# Shaping a nanobody against Paenibacillus thioredoxin

The target is a thioredoxin from Paenibacillus, one of a family of small proteins that reduce disulfide bonds.

Target sequence: MTICHSTDTTFKADLKHEGLTLVNFWAPWCGPCRSFAPILERFDQEYSNVVRVLKINADEQPNTVAHYGILSLPTTILFKNGEPIDKILGAVHIDKLKQCIPDKNN

Starting nanobody: EVQLVESGGGLVQPGGSLRLSCTTSTSILTINRAGWYRQAPGKQRELVASIRSDDTTNYADSMKGRFTISRDNARNTVFLEMNNLTTEDTAVYYCNAFLRYSENGLAAYWGQGTQVTVSS

Structure prediction before any mutation:
Amino acid sequence: MTICHSTDTTFKADLKHEGLTLVNFWAPWCGPCRSFAPILERFDQEYSNVVRVLKINADEQPNTVAHYGILSLPTTILFKNGEPIDKILGAVHIDKLKQCIPDKNN
Amino acid sequence: EVQLVESGGGLVQPGGSLRLSCTTSTSILTINRAGWYRQAPGKQRELVASIRSDDTTNYADSMKGRFTISRDNARNTVFLEMNNLTTEDTAVYYCNAFLRYSENGLAAYWGQGTQVTVSS
């Protein structure tokens, strides 16, 4: 247990106000999301000291989905200091996640 | 291009019933999940009911027993039957659906909404 599941009511508080938060929008019935989950878990294990990882069930949290204009699943958004700075669509290889992180010898 | 069109909303008295329809422009068999959401004035949008391709259904606690989601594959339609309506059910009701368009992702589609008004 390491990845926090955020909600419409807790999302703002769950974002790091200073630093990096990676937010994954998913749903339990979404096949590509299930394929991506272990990749996200591995990323979290390797990067948790640099980036907070959150998951949001898009089926149950429609207001955050609407606010950030989520049009497909899975969608992953990188936040810096509470503001979105990058977006990744679909299930991707872990290298794509790592490439988004500026602290790792960028 | 996938389109969702809601119908069946309107004005109804407390205790009454309505059946909402959501017709898709593509085969309903390609839909992984369809759902109904609602948004009352000044409130956040909330899930009402959903149905998966395997007919697994889910309902918000407050709708349980009063609302039924179903689908008709031949007509490419998802239904929401609403019974014992109260003024608290007044809202715009939205249909949404998720379809696989690649092995790496699903796309979300939303209808424009249909108004349901429960009043004397």

The site lies mostly in the target's loops. It includes a hydrophobic patch at W29, C30 and P32, the acidic D59 with nearby P62 and N63, and exposed backbone at L71, L73 and A91. The nanobody meets it with framework residues and its three binding loops, CDR1 to CDR3. Numbering is sequential along each chain.

Each design mutates the baseline, the best nanobody so far, and is compared with it. All structures and outcomes here are computed predictions, not laboratory measurements.

## 1. F98L

The nanobody's F98, in CDR3, rests against target W29 and L73. With leucine here, the design ranks worse and is dropped. The nanobody sits differently, with L98 meeting target D59 and P62 instead. Leucine apparently cannot maintain the original arrangement in this version of the loop.

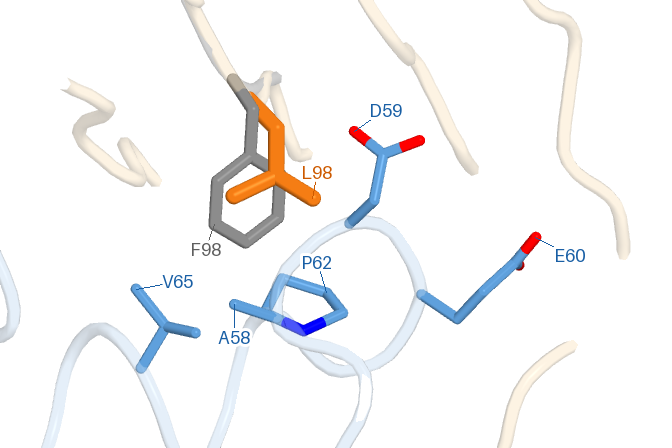
F98L near target D59 and P62, with the old binder overlaid on the new pose (old side chain gray, new one orange, target residues blue). The close-ups each come from a single predicted structure, whose polar contacts are dashed; the discussion ignores those that don't recur across predictions.

## 2. R33K, N104Q and A107S

In CDR1, R33 touches target W29 and forms a salt bridge with D59. In CDR3, N104 shares a backbone hydrogen bond with target A91, while A107 grazes target L71 and S72. The modelled interaction gets weaker, so the baseline stands.

The new residues preserve those contacts. In the framework, Q44 gains a hydrogen bond to target N63 and Y37 loses one to target D59. That exchange does not clearly explain the decline.

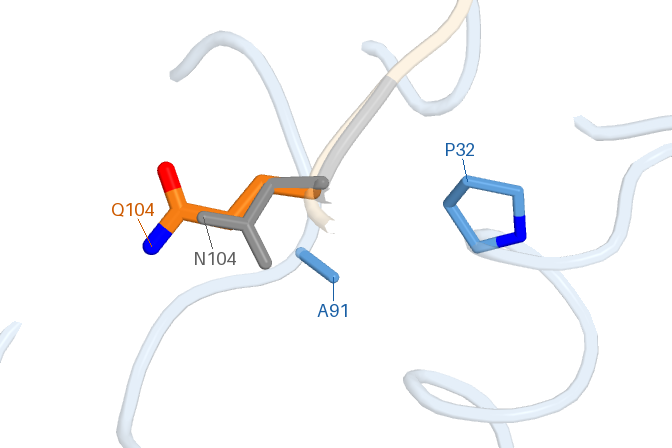
N104Q beside target P32 and A91.

## 3. R33I, Y101I and G105A

R33 supplies the salt bridge to target D59. In CDR3, Y101 only brushes target S72, and G105 skims target P32, L73 and P74. The combination is predicted to be severely damaging and is discarded. No reliable binding arrangement emerges. Losing the positive charge or glycine's flexibility could contribute, but the effects cannot be separated.

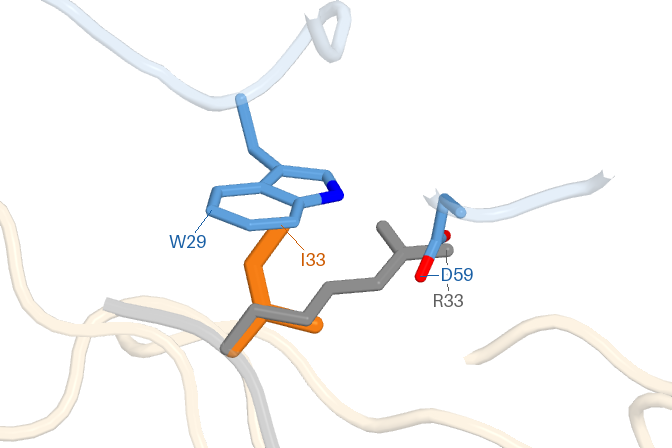
R33I overlaid on the earlier pose, with target W29 and D59.

## 4. R52K, R100I and A107F

R52 in CDR2 lies against target W29. In CDR3, R100 meets target P32, and A107 sits at the edge of target L71 and S72. This design ranks far worse, leaving the baseline unchanged. The nanobody's placement becomes uncertain, so its contacts cannot tell us whether the lost arginines or the added bulk matter more.

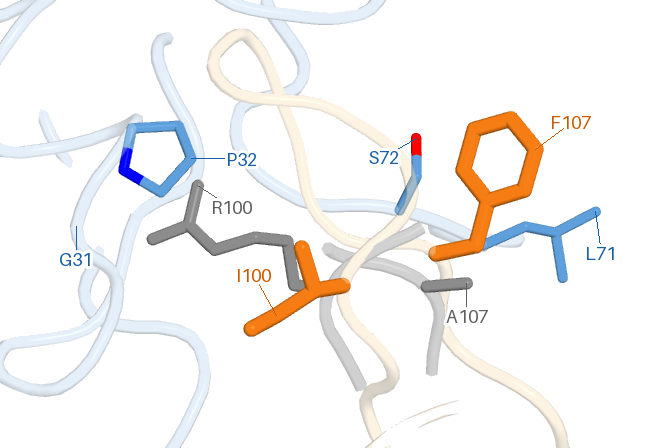
A107F and R100I with target G31, P32, L71 and S72.

## 5. S50F, F98W and R100K

S50 in CDR2 just reaches target D59, while F98 contacts target W29 and L73, and R100 contacts target P32. The mutations are predicted to destabilize the complex greatly, and none is kept. There is no dependable structure to inspect. Crowding from two enlarged side chains is one plausible cause.

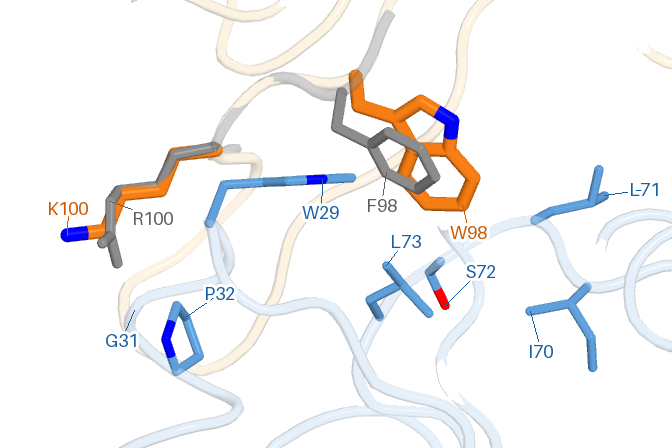
F98W and R100K with target W29, P32 and L73.

## 6. N104V

The nanobody's N104 is hydrogen-bonded to target A91, backbone to backbone. Valine is predicted to be tolerated, ranking about the same, so the baseline retains asparagine. V104 keeps the bond and adds contact with target G90 and A91. The swap probably matters little because main-chain atoms make that bond with either side chain.

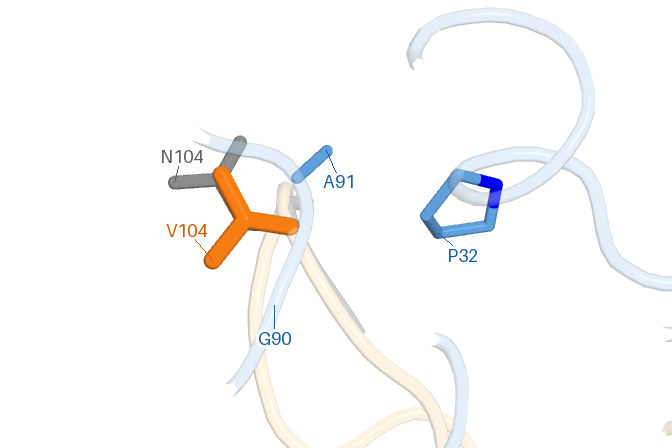
N104V next to target P32, G90 and A91.

## 7. N32K, L106F and A108L

N32 in CDR1 has only glancing contact with target W29. In CDR3, L106 covers target W29, C30 and P32, and the backbones of L106 and A108 bond to those of target L73 and L71, respectively. The modelled interaction gets stronger, and this design becomes the baseline.

K32 now lies against target W29, F106 covers the same patch as before, and L108 adds side-chain contact with target L71. Both backbone bonds survive, and R33 settles against target D59, although Y37 loses its hydrogen bond to the D59 side chain and N104 its backbone bond to target A91. Burying more hydrophobic surface likely outweighs those losses, but no single mutation can take the credit.

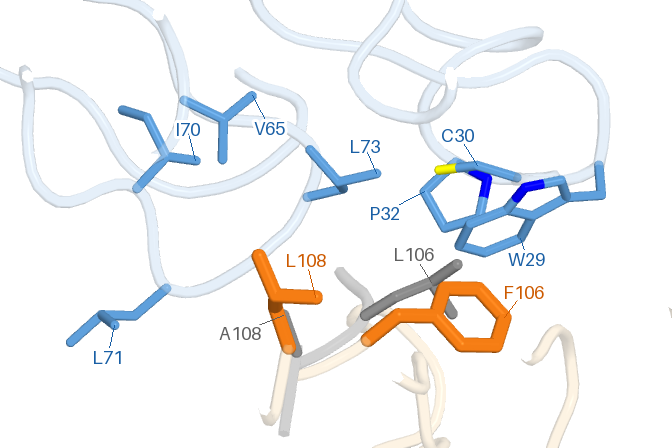
L106F and A108L with target W29, C30, P32, L71 and L73.

## 8. R52K

The nanobody's R52, which leans on target W29, now changes to lysine on its own. The design ranks far worse and is set aside, with no trustworthy placement on the target. Both residues are positive, so charge alone seems insufficient. Arginine's flat guanidinium group can stack on a tryptophan ring in a way that lysine's amine cannot.

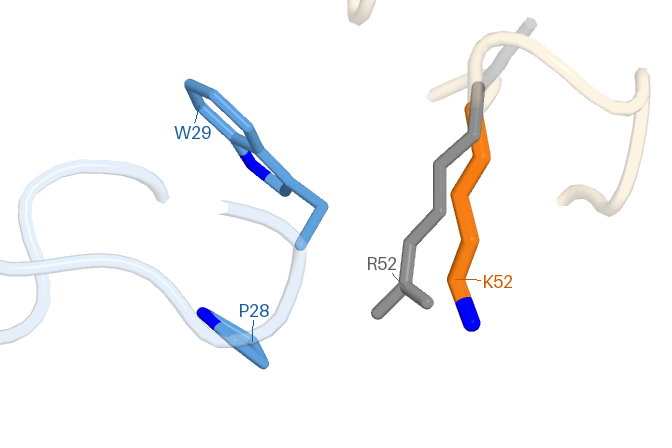
R52K overlaid on the earlier pose, with target P28 and W29.

## 9. R52F

Here the same arginine beside target W29 gives way to an aromatic ring. The mutation is predicted to be damaging, and R52 stays. F52 does still contact the tryptophan, and the setback is smaller than with lysine. This suggests that a flat group holds the contact, while arginine does best by being both flat and charged.

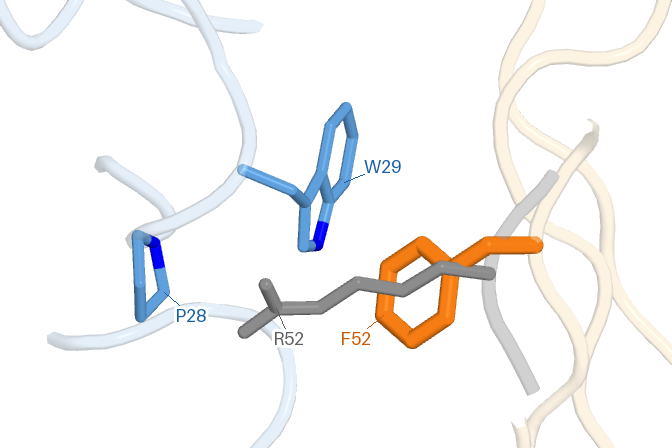
R52F beside target P28 and W29.

## 10. G105L

G105 in CDR3 has no side chain and hardly reaches target P32 and L73. Leucine is predicted to be advantageous and joins the baseline.

L105 extends to target L89 and G90. Its neighbor N104 also gains contact with target G90 and A91, including a hydrogen bond to the A91 backbone. The leucine probably covers unused hydrophobic surface and helps seat this stretch of the loop.

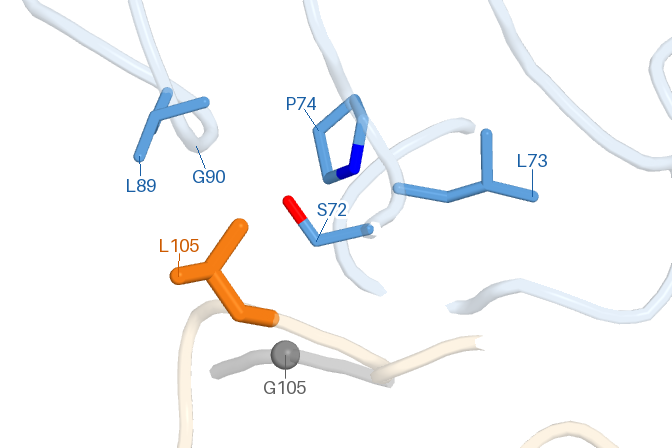
G105L among target S72, L73, P74, L89 and G90.

## 11. F98D

Aspartate replaces the nanobody's F98, whose ring touches target W29 and L73. The modelled interaction gets much weaker, and the mutation is rejected. The prediction no longer settles on a convincing complex. A negative charge is likely costly among these nonpolar side chains, especially with the target's acidic D59 nearby.

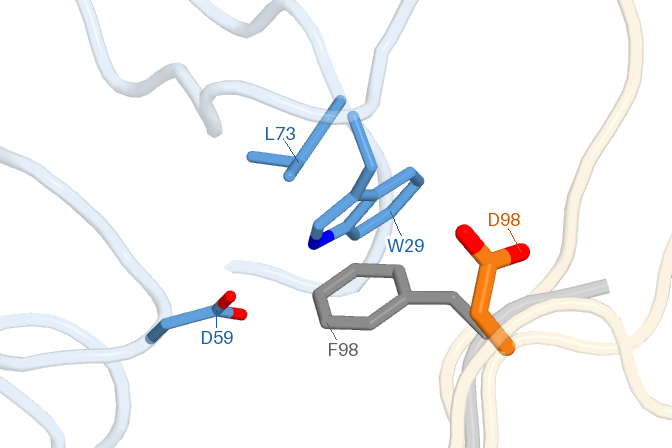
F98D overlaid on the earlier pose, with target W29, D59 and L73.

## 12. F98A

This mutation trims F98, still against target W29 and L73, to a methyl group. The design ranks better and becomes the baseline.

A98 touches only target W29, but the nanobody's L108 now reaches both W29 and L73. N104 regains its backbone bond with target A91 while giving up its packing against G90 and A91. Small, uncharged alanine seems to let L108 take over the ring's role. When F98L was tried, position 108 was still alanine, which may explain why shrinking residue 98 fared differently then.

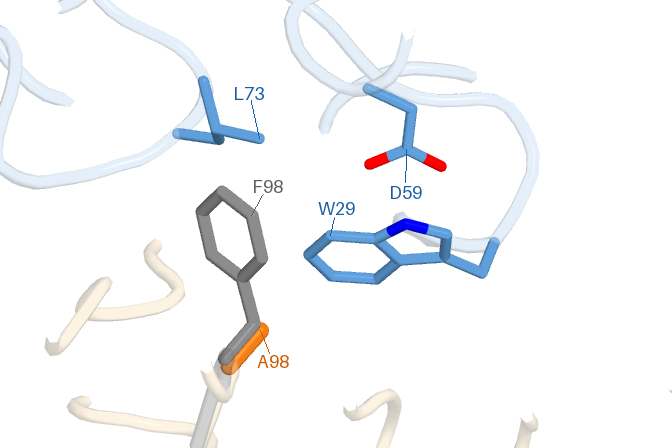
F98A with target W29, D59 and L73.

## 13. R33I

The nanobody's R33 lies along target W29 and D59, pairing its charge with the aspartate. Isoleucine is predicted to destabilize the complex, so arginine remains. I33 keeps contact with the tryptophan but loses the aspartate altogether. With nothing else mutated, the missing salt bridge is the likely cause.

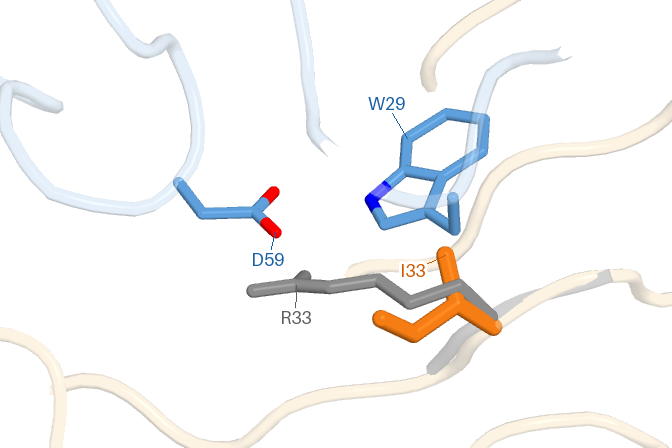
R33I beside target W29 and D59.

## 14. L108F

The nanobody's L108 nestles among target W29, L71 and L73, with a backbone bond to L71. Phenylalanine ranks far worse and is not adopted.

F108 keeps all of this and also reaches target A58, while R33 loses its close packing against target D59. These contacts hardly explain so large a drop. The bigger, stiffer ring may strain a space that leucine already fills.

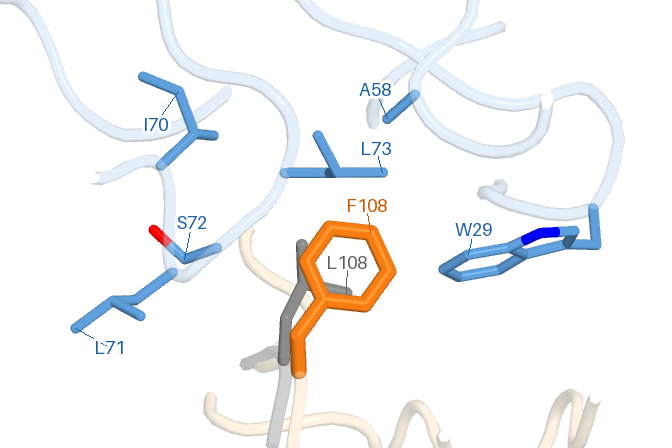
L108F among target W29, A58, L71 and L73.

## 15. A98R

The nanobody's small A98, touching target W29, becomes a long, positive arginine. This is predicted to be highly damaging, and alanine stays. The nanobody cannot be placed with any certainty. Although target D59 is a potential charge partner, arginine probably lacks room beside the nanobody's L108 and is costly to bury.

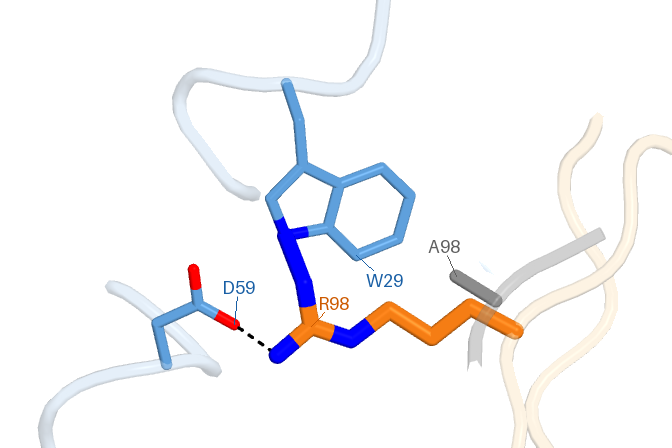
A98R near target W29 and D59.

## 16. L105I

In the current baseline, L105 rests on target S72 and L89. With isoleucine, the modelled interaction is essentially unchanged, so leucine is retained. I105 keeps target L89 and meets G90 in place of S72. Either of these equally sized aliphatic side chains appears to suit the surface.

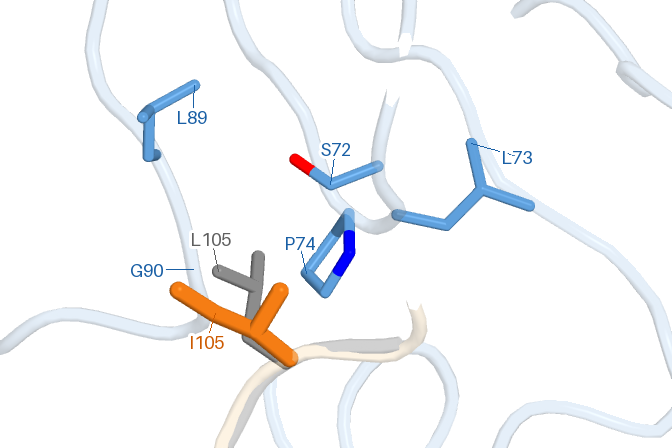
L105I with target S72, L89 and G90.

## 17. L108I

The same swap now applies to L108, which contacts target W29, L71 and L73. It is predicted to be tolerated, with no clear gain, and the baseline holds. I108 loses the tryptophan but keeps both target leucines and the backbone bond to L71. Aliphatic packing of about this size seems to be enough.

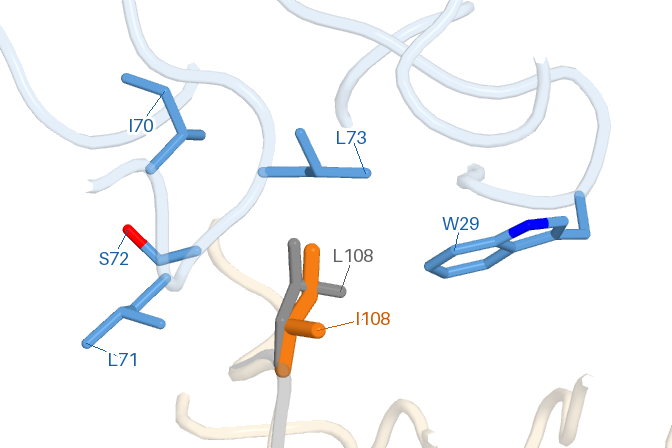
L108I among target W29, L71 and L73.

## 18. F106Y

The nanobody's F106 covers target W29, C30 and P32 and bonds to the backbone of L73. Tyrosine ranks about level with it, so phenylalanine is kept. Y106 makes the same contacts, suggesting that the shared ring does the packing and the added hydroxyl matters little.

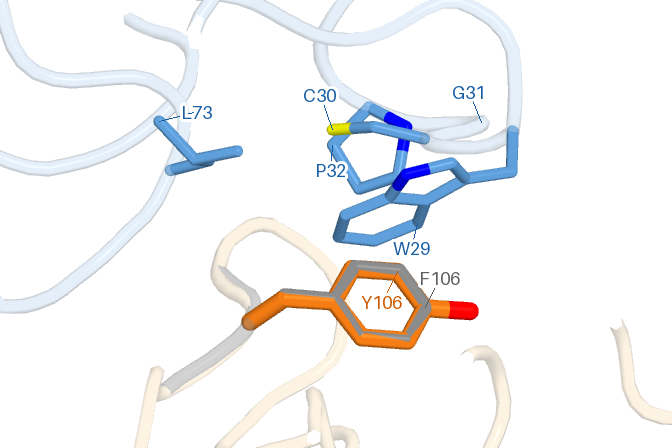
F106Y with target W29, C30, P32 and L73.

## 19. L105F

An aromatic ring replaces the nanobody's L105, which contacts target S72 and L89. The modelled interaction gets weaker, and leucine stays. F105 touches target S72 and G90 but misses L89. Both leucine and isoleucine reach that residue, so its loss is a reasonable explanation.

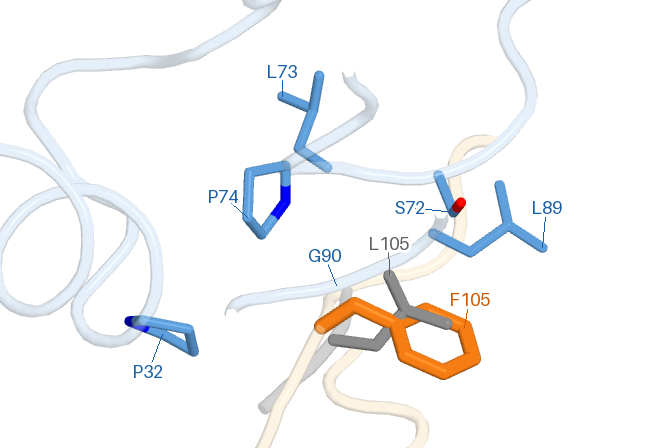
L105F near target S72, L89 and G90.

## What this target wants from a binder

Design 12 is the best overall, carrying N32K, F98A, G105L, L106F and A108L. It ranks far better than the starting nanobody, and its interface is predicted with confidence.

Final sequence: EVQLVESGGGLVQPGGSLRLSCTTSTSILTIKRAGWYRQAPGKQRELVASIRSDDTTNYADSMKGRFTISRDNARNTVFLEMNNLTTEDTAVYYCNAALRYSENLFALYWGQGTQVTVSS

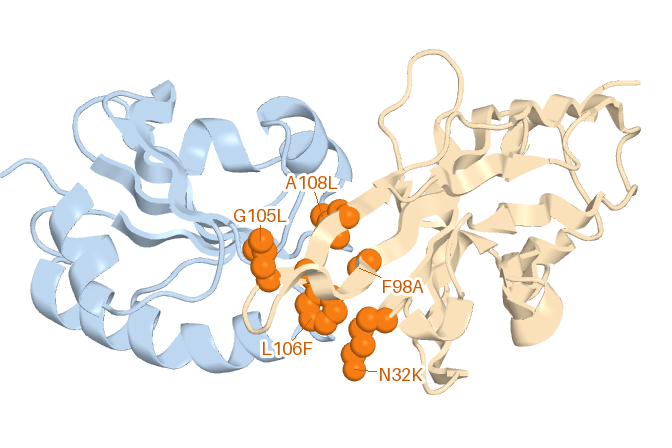
The final complex, with the target pale blue, the nanobody pale orange and the side chains that differ from the start as orange spheres.

The predictions favor a binder that surrounds target W29, here with K32, R33, R52, A98, F106 and L108. Arginine is preferred at binder position 33, for its salt bridge to target D59, and at 52, where neither lysine nor phenylalanine matches it. Framework residues Y37, Q44 and R45 extend the interface across target D59, P62 and N63, though they were never varied.

In CDR3, the favored design bonds the backbones of positions 104, 106 and 108 to target A91, L73 and L71, respectively. Around those bonds, the predictions favor leucine or isoleucine at 105, reaching target L89, and at 108, against target L71 and L73. Phenylalanine and tyrosine serve about equally at 106. With leucine at 108, position 98 does best as a small, nonpolar alanine.

The changes to avoid, by these predictions, are a charge of either sign at binder position 98, phenylalanine at 105 or 108, and the loss of arginine at 33 or 52.